The target is a DUF4406 domain-containing protein from Eubacteriales.

Target sequence: MTQTKGVVYLAGPISSNLDGYQREFSIARELVRGAGYTTVDSTFLPLGLKENDYMRISLAVLEAADTVVALKGWTHSQGAQIEWAYAQRTGKRRLTLAQFCEENNILNAPEDTEVGKREKAG

Starting binder: SEEEEALENLRKLVDYIKEMGKDDKNIREVLKDLLQEHAKEYLKQDFSEETKKEVKELKKEGMEIINQ

Structure prediction before any mutation:
């Protein structure tokens, strides 16, 4: 049976970073999945949901994870702050992405995401 | 402004308590703690007296929902 090391919820700004959040979550997914984990996050949700429904669904997605990894800028995102505090109260591990990479010896992680872009353009 | 952002953040927390807090103790406690922490921090800021009054009113509103 194929199993991952666990399930990581990615917590980060979306509404305050509409121009860049897809890239930031994509980078985090590659790093965390590359370390052998399953990732979940809320970026699959369509635009147009009520904020309360977004938050309720996001907390339900978070329930499936045993660890929260916080992305750049999370301290300025109310949604990510709620997720972080919820993880604390429900006994989940909490790391920043930098801490995650250090803990998992991500010496094999891509040094620069632009390498992938150049290869695709080329 | 920082004052308008602070009030909007508190209003969102009160709304989350109204919509999500009654059915799950963990969610209710998280939202209650954040409301108290943010209100406490905002009352330390150099905000207008009118804004500080609104912060106190929003905190009270949210906490009273939780007490039911």
């Amino acid at each position: 049976m194929t199993q991952t090391k666990g399930v990581v919820y990615l917590a980060g700004p979306i509404s305050s970073n509409l121009d860049g959040y897809q890239r930031e979550f994509s980078i985090a997914r590659e790093l965390v999945r590359g370390a052998g984990y399953t990732t979940v996050d809320s970026t699959f949700l369509p635009l147009g949901l009520k904020e309360n429904d977004y938050m309720r669904i996001s907390l339900a997605v978070l329930e499936a994870a045993d660890t929260v990894v916080a992305l750049k800028g999370w301290t300025h995102s109310q949604g990510a702050q709620i997720e972080w505090a919820y993880a604390q109260r429900t006994g989940k591990r909490r790391l920043t992405l930098a801490q995650f990479c250090e803990e998992n010896n991500i010496l094999n992680a891509p040094e620069d995401t632009e390498v992938g872009k150049r290869e695709k353009a080329g | 402004s920082e004052e308008e952002e602070a009030l909007e953040n508190l209003r969102k927390l009160v709304d989350y308590i109204k919509e999500m807090g009654k059915d799950d103790k963990n969610i209710r406690e998280v939202l209650k703690d954040l409301l108290q922490e943010h209100a406490k921090e905002y009352l330390k800021q150099d905000f207008s007296e009118e804004t500080k009054k609104e912060v106190k009113e929003l905190k009270k509103e949210g906490m009273e929902i939780i007490n039911q």

Every structure here, and every verdict on whether a change strengthens, weakens or maintains binding, is computed rather than measured.

## Methionine at position 13

What does Leu13Met do for the starting binder? It is predicted to diminish binding. Leu13, in the binder's first helix, rests against the target's Gln78, and with methionine there the complex cannot be modelled reliably. Both side chains are hydrophobic, so leucine's compact, branched shape may be what matters.

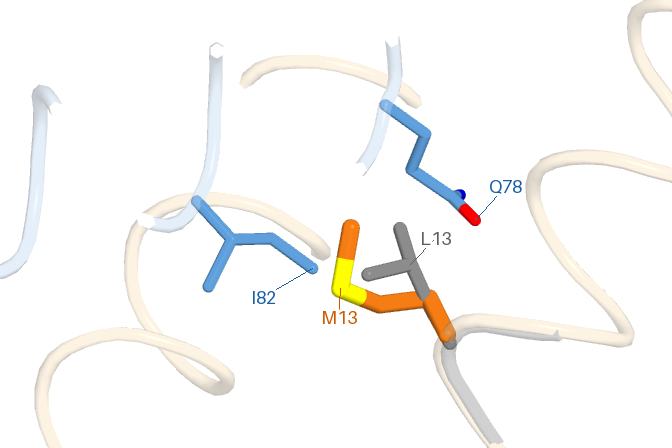
Leu13Met, with the old side chain in gray, the new one in orange and the target's Gln78 and Ile82 in blue. In every panel, a dashed line is a polar contact in that particular model; the text follows the consensus of the predictions, so the two can differ.

## Histidine at position 20

How does Met20His fare? This design comes out behind in the prediction. The binder's Met20, also in the first helix, lies against the target's Met55 and Arg56, while the histidine version has no dependable placement. A rigid, polar ring may be a poor substitute for a pliable hydrocarbon-rich chain here.

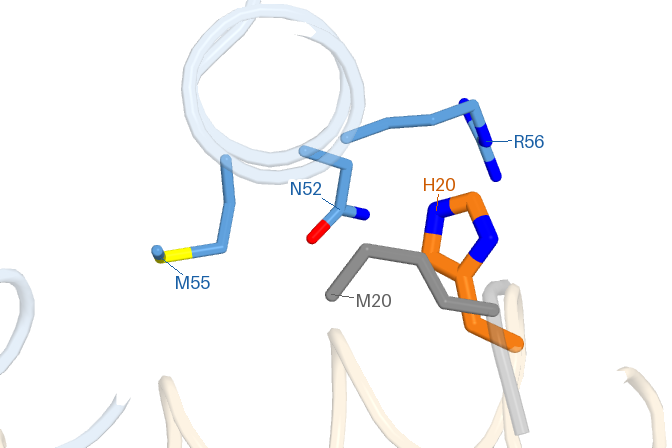
Met20His, overlaid on the earlier pose, beside the target's Asn52, Met55 and Arg56.

## Positions 12, 19 and 31

What happens when Lys12Tyr, Glu19Lys and Leu31Lys arrive together? Predicted binding is reduced. In the starting binder, Lys12 forms a salt bridge with the target's Glu51, Glu19 meets the target's Asn52 and Arg56, and Leu31, in the second helix, touches the target's Ile82.

The new contacts are uncertain. Lys19 could be repelled by the arginine and Lys31 brings charge to a hydrophobic spot, but no one change can be blamed.

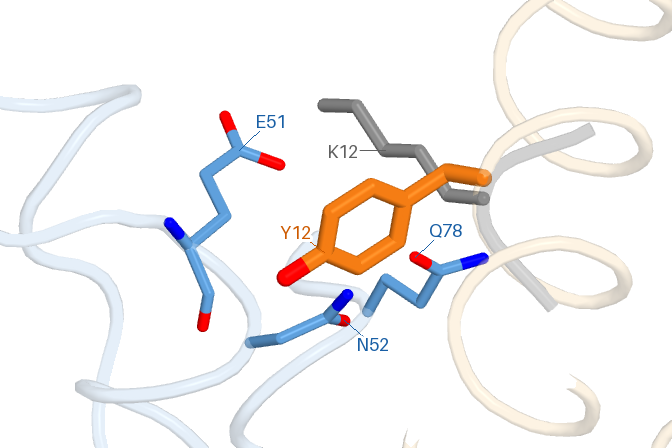
Lys12Tyr, overlaid on the earlier pose, near the target's Glu51, Asn52 and Gln78.

## Positions 24, 31 and 34

Do Asp24Leu, Leu31Phe and Leu34Ala help or hurt? Together they are expected to hurt. Asp24, in the binder's loop, only grazes the target's Tyr86, whereas both binder leucines press on the target's Ile82. No convincing complex emerges after the changes. Enlarging one leucine and shrinking the other may spoil the fit around that isoleucine, though the loop change could contribute too.

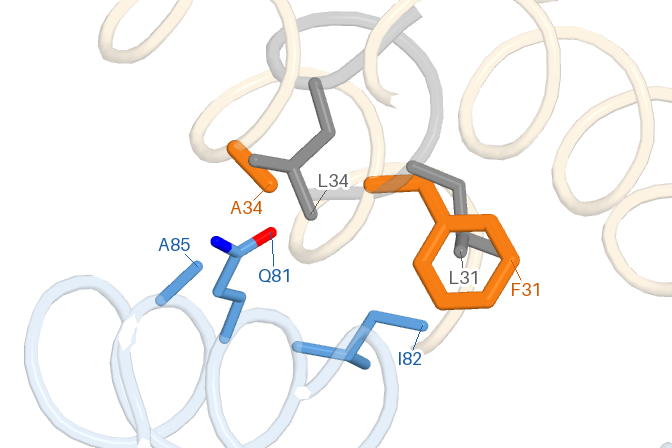
Leu34Ala and Leu31Phe with the target's Gln81, Ile82 and Ala85.

## Lysine at position 20

Where does Met20Lys leave the binder? It falls behind the starting design in the prediction, and its position on the target becomes unclear. Lysine is long and flexible like methionine, but it brings a positive charge to a site bordered by the target's Met55 and positively charged Arg56. Taken with the histidine result, this suggests a preference for a nonpolar side chain.

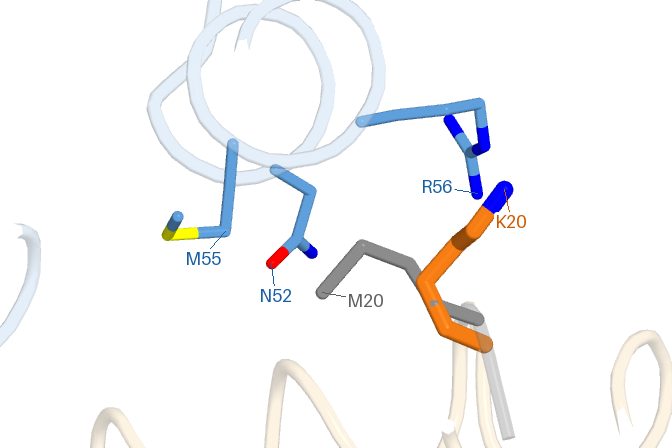
Met20Lys, overlaid on the earlier pose, beside the target's Asn52, Met55 and Arg56.

## Positions 15, 26 and 29

What about Asp15Pro, Asn26Arg and Glu29Ala? The combination is predicted to diminish binding. Beforehand, the binder's Asp15 hydrogen-bonds to the target's Asn52, Asn26 touches the target's Thr90, and Glu29 pairs with the charge of the target's Arg89.

The resulting model is too uncertain to read, and each change is a plausible cause. Proline tends to disrupt helices, arginine adds positive charge near the target's Arg89, and alanine cannot form a salt bridge.

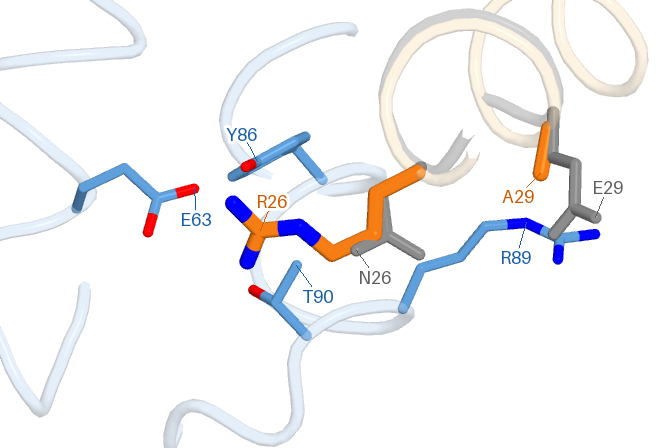
Asn26Arg and Glu29Ala, overlaid on the earlier pose, with the target's Glu63, Tyr86, Arg89 and Thr90.

## Positions 12, 16 and 20

How do Lys12Asn, Tyr16Phe and Met20Leu perform together? Predicted binding is greatly improved, and this design becomes the current lead. The binder's Phe16 keeps tyrosine's contacts with the target's Asn52, Met55 and Ile82 and adds Glu51. Leu20 takes methionine's place against the target's Met55 and Arg56, while Asn12 gives up the salt bridge and only brushes the target's Glu51 and Gln78.

Elsewhere in the binder, Asp24 gains a hydrogen bond to the target's Tyr86, and Val30 reaches the target's Ile82. Other polar links from binder to target disappear: Glu19's backbone hydrogen bond with Arg56, Glu29's salt bridge with Arg89 and His38's hydrogen bond with Gln81. A snugger hydrophobic fit may outweigh these losses, but the credit belongs to the three changes as a set.

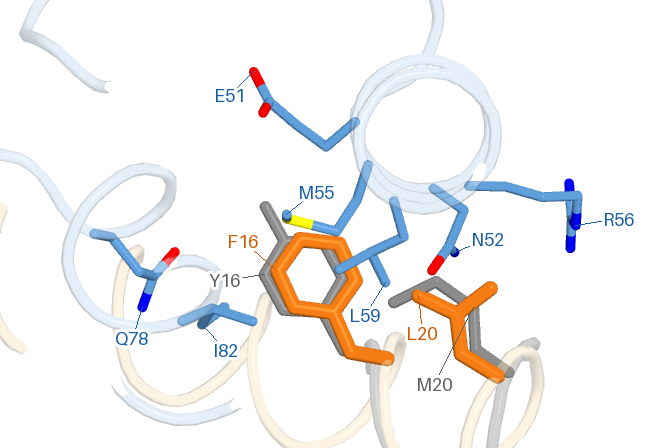
Tyr16Phe and Met20Leu among the target's Glu51, Asn52, Met55, Arg56 and Ile82.

## Positions 15, 16 and 30

What follows from adding Asp15His, Phe16Gln and Val30Leu to the current lead? The design comes out far behind in the prediction. In the lead, Asp15 only skims the target's Asn52, but Phe16 nestles among the target's Glu51, Asn52, Met55 and Ile82, and Val30 meets the target's Ile82, Ala85 and Arg89.

The altered binder cannot be placed with confidence. Trading the aromatic ring for a polar amide is a likely cost, although the other changes may share responsibility.

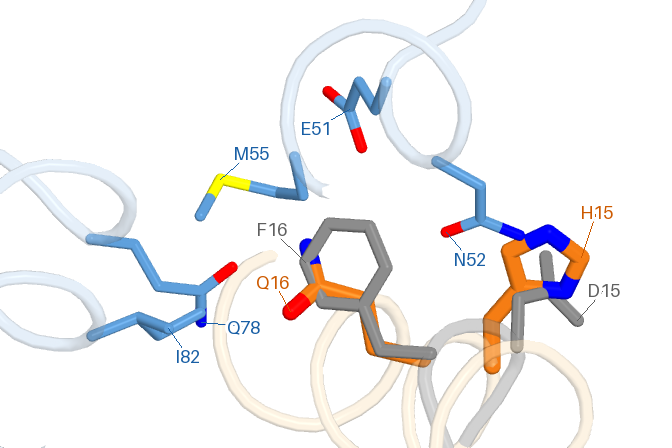
Phe16Gln and Asp15His with the target's Glu51, Asn52, Met55 and Ile82.

## Tyrosine at position 9

Does Asn9Tyr make a difference? It is expected to hurt considerably. The binder's Asn9 has a backbone hydrogen bond with the target's Gln78, which tyrosine keeps while also leaning against that residue. However, the binder's Leu13 loses touch with the target's Gln78, and Val30 with the target's Ile82. The bulky ring may make its own contact at the expense of how the rest of the binder sits.

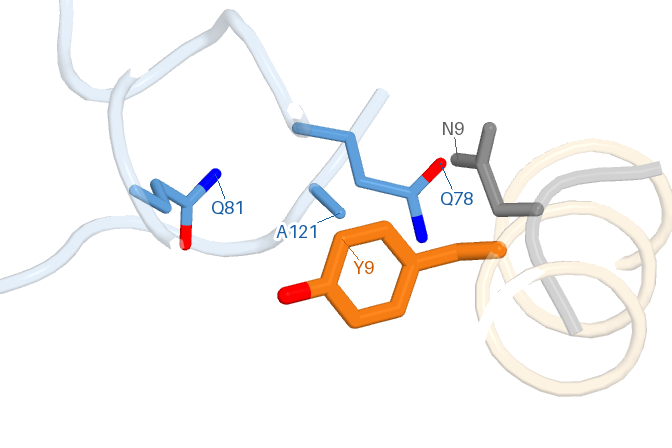
Asn9Tyr with the target's Gln78, Gln81 and Ala121.

## Glutamate at position 31

What is the effect of Leu31Glu alone? Predicted binding is sharply reduced. The binder's Leu31 lies against the target's Ile82, and the glutamate version yields no trustworthy arrangement. Burying a carboxylate is costly without a polar partner, and an isoleucine side chain offers none, which probably explains the result.

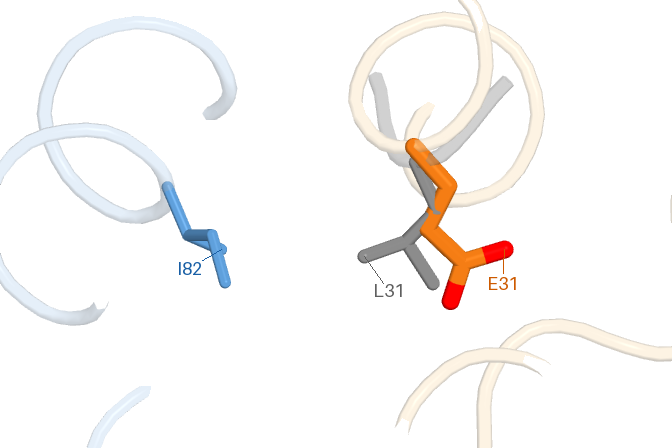
Leu31Glu next to the target's Ile82.

## Positions 19, 26 and 30

How does the lead respond to Glu19Asp, Asn26His and Val30Tyr? These changes are predicted to diminish binding severely. The binder's Glu19 normally touches the target's Asn52, Asn26 lies along the target's Tyr86, Arg89 and Thr90, and Val30 tucks in by the target's Ala85. Where their replacements sit is unresolved. Tyrosine may be too large for valine's space, but its effect cannot be separated from the others.

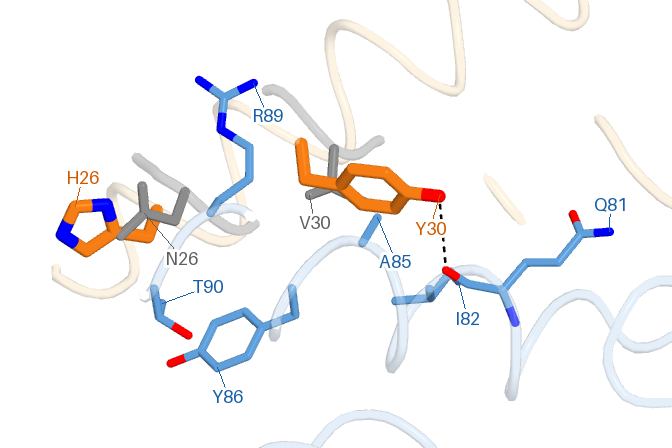
Val30Tyr and Asn26His facing the target's Ile82, Ala85, Tyr86, Arg89 and Thr90.

## Another set at 24, 31 and 34

Where does a design with Asp24Val, Leu31Met and Leu34Ser land? It lands far behind the current lead in the prediction, without a reliable bound structure. Valine lacks the side-chain oxygens that let the binder's Asp24 hydrogen-bond to the target's Tyr86. Both binder leucines beside the target's Ile82 are also replaced, one by small, polar serine. Either loss could matter.

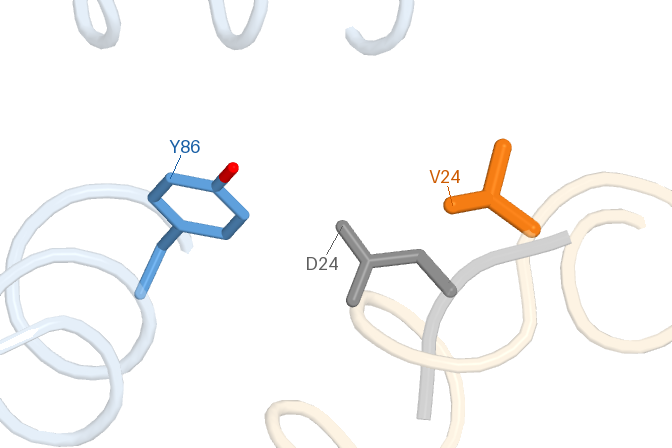
Asp24Val beside the target's Tyr86.

## Positions 16, 20 and 33

What do Phe16Leu, Leu20Ala and Asp33Thr bring? They are expected to hurt. The binder's Leu16 still reaches the target's Glu51 and Met55, but no longer Asn52 or Ile82. Ala20 loses leucine's hold on the target's Met55 and Arg56, and Thr33 makes no lasting contact where aspartate grazed the target's Arg89.

In return, the binder's Ile27 reaches the target's Met55 and His38 regains its bond to the target's Gln81, but Asp24 loses its bond to the target's Tyr86 and Asn26 leaves the target's Thr90. The smaller side chains seem to leave the hydrophobic patch underfilled.

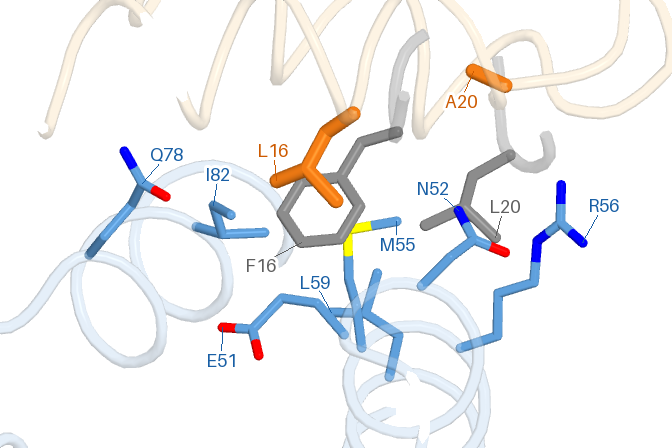
Phe16Leu and Leu20Ala among the target's Glu51, Asn52, Met55, Arg56 and Ile82.

## Glutamine at position 19

How does Glu19Gln compare with the current lead? Predicted binding is reduced. Both side chains rest on the target's Asn52, so the contacts do not explain the difference. One possibility is that glutamate's negative charge is useful near the target's Arg56.

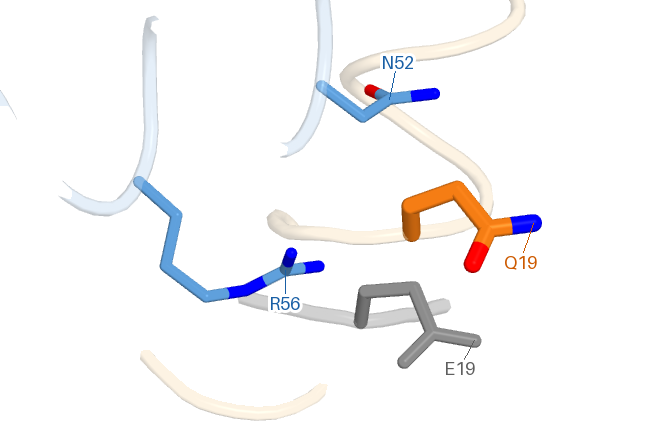
Glu19Gln with the target's Asn52 and Arg56.

## Positions 16, 27 and 29

What comes of Phe16Trp, Ile27Arg and Glu29Ser? The trio is predicted to diminish binding greatly. In the lead, Phe16 covers the patch around the target's Met55, Ile27 sits against the target's Leu59 and Tyr86, and Glu29 touches the target's Arg89. With no credible model of the new complex, the cause stays open: tryptophan may crowd its site, and arginine puts charge on a largely nonpolar surface.

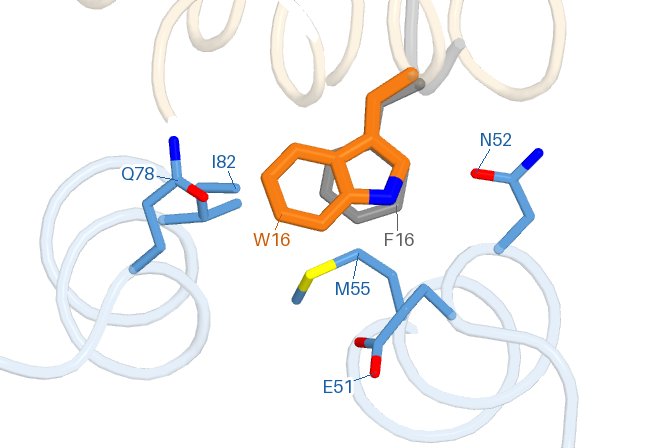
Phe16Trp with the target's Glu51, Asn52, Met55, Gln78 and Ile82.

## Phenylalanine at position 31

What does Leu31Phe do on its own? It comes out far behind in the prediction. Phenylalanine still touches the target's Ile82, and the binder's Asn9 and Leu20 gain packing against the target's Gln78 and Asn52, respectively.

The binder's Asp24 moves clear of the like-charged target residue Glu63, but its hydrogen bond to the target's Tyr86 goes, as does the contact of the binder's Asn26 with that ring. The extra bulk may shift the loop region, suggesting that hydrophobicity alone is not enough at position 31.

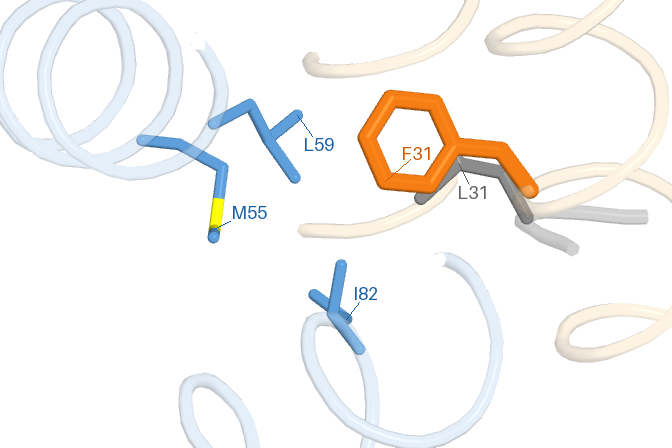
Leu31Phe near the target's Met55, Leu59 and Ile82.

## Serine at position 15

How does Asp15Ser affect the binder? It is predicted to boost binding substantially, and the design becomes the current lead. Where Asp15 had only a glancing contact with the target's Asn52, serine forms a hydrogen bond. The binder's Asp24 also no longer sits close to the negative charge of the target's Glu63. A small, neutral hydroxyl may suit the asparagine's amide better, especially with the target's acidic Glu51 next door.

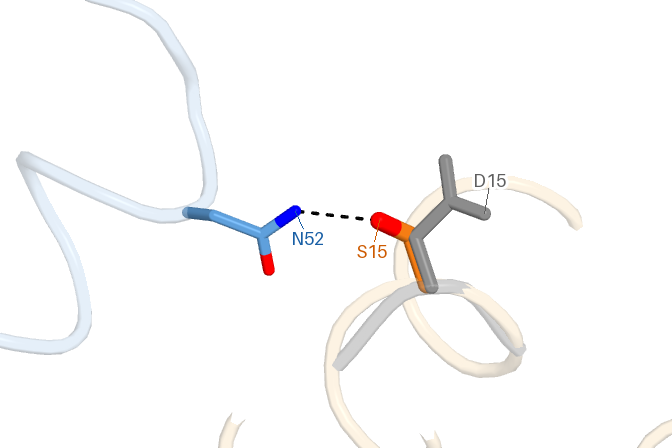
Asp15Ser beside the target's Asn52.

## What this target wants

The best design overall carries Lys12Asn, Asp15Ser, Tyr16Phe and Met20Leu. It comes out far ahead of the starting binder in the prediction, with a confidently modelled interface.

Final binder: SEEEEALENLRNLVSFIKELGKDDKNIREVLKDLLQEHAKEYLKQDFSEETKKEVKELKKEGMEIINQ

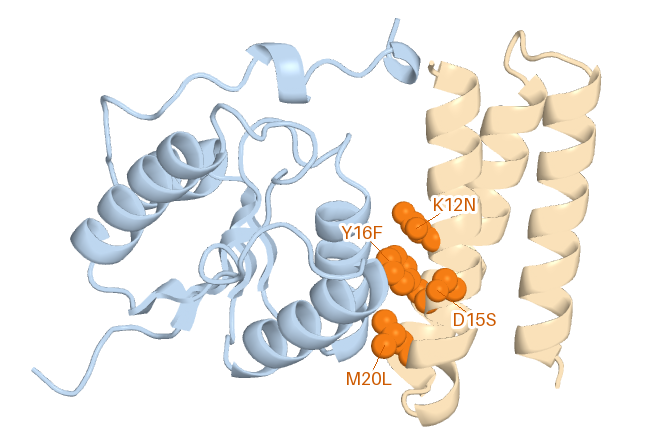
The whole final complex, with the target in pale blue, the binder in pale orange and the side chains that differ from the start as orange spheres.

The predictions favor a hydrophobic center of closely matched size. On the binder's first helix, Phe16 and Leu20 cover the target's Met55, though their benefit is seen only together with Asn12. On the second, Ile27 meets the target's Leu59 and Tyr86, while Val30, Leu31 and Leu34 gather around the target's Ile82.

Around that center, they favor polar side chains with a partner to meet. The clearest gain is the binder's Ser15, bonded to the target's Asn52. Glutamate is preferred to glutamine at position 19, and in the final model it forms a salt bridge with the target's Arg56. The binder's Asp24 hydrogen-bonds to the target's Tyr86, with Asn26 alongside, and its Asn9, Asn12 and Leu13 engage the target's Gln78.

Single changes argue against tyrosine at binder position 9, methionine at 13, histidine or lysine at 20, and glutamate or phenylalanine at 31. Combined changes warn, less directly, against shrinking 16 and 20 or enlarging 16 and 30. Overall, the predictions favor a binder that fills the nonpolar patch without crowding it and keeps its charges and hydrogen bonds at the rim.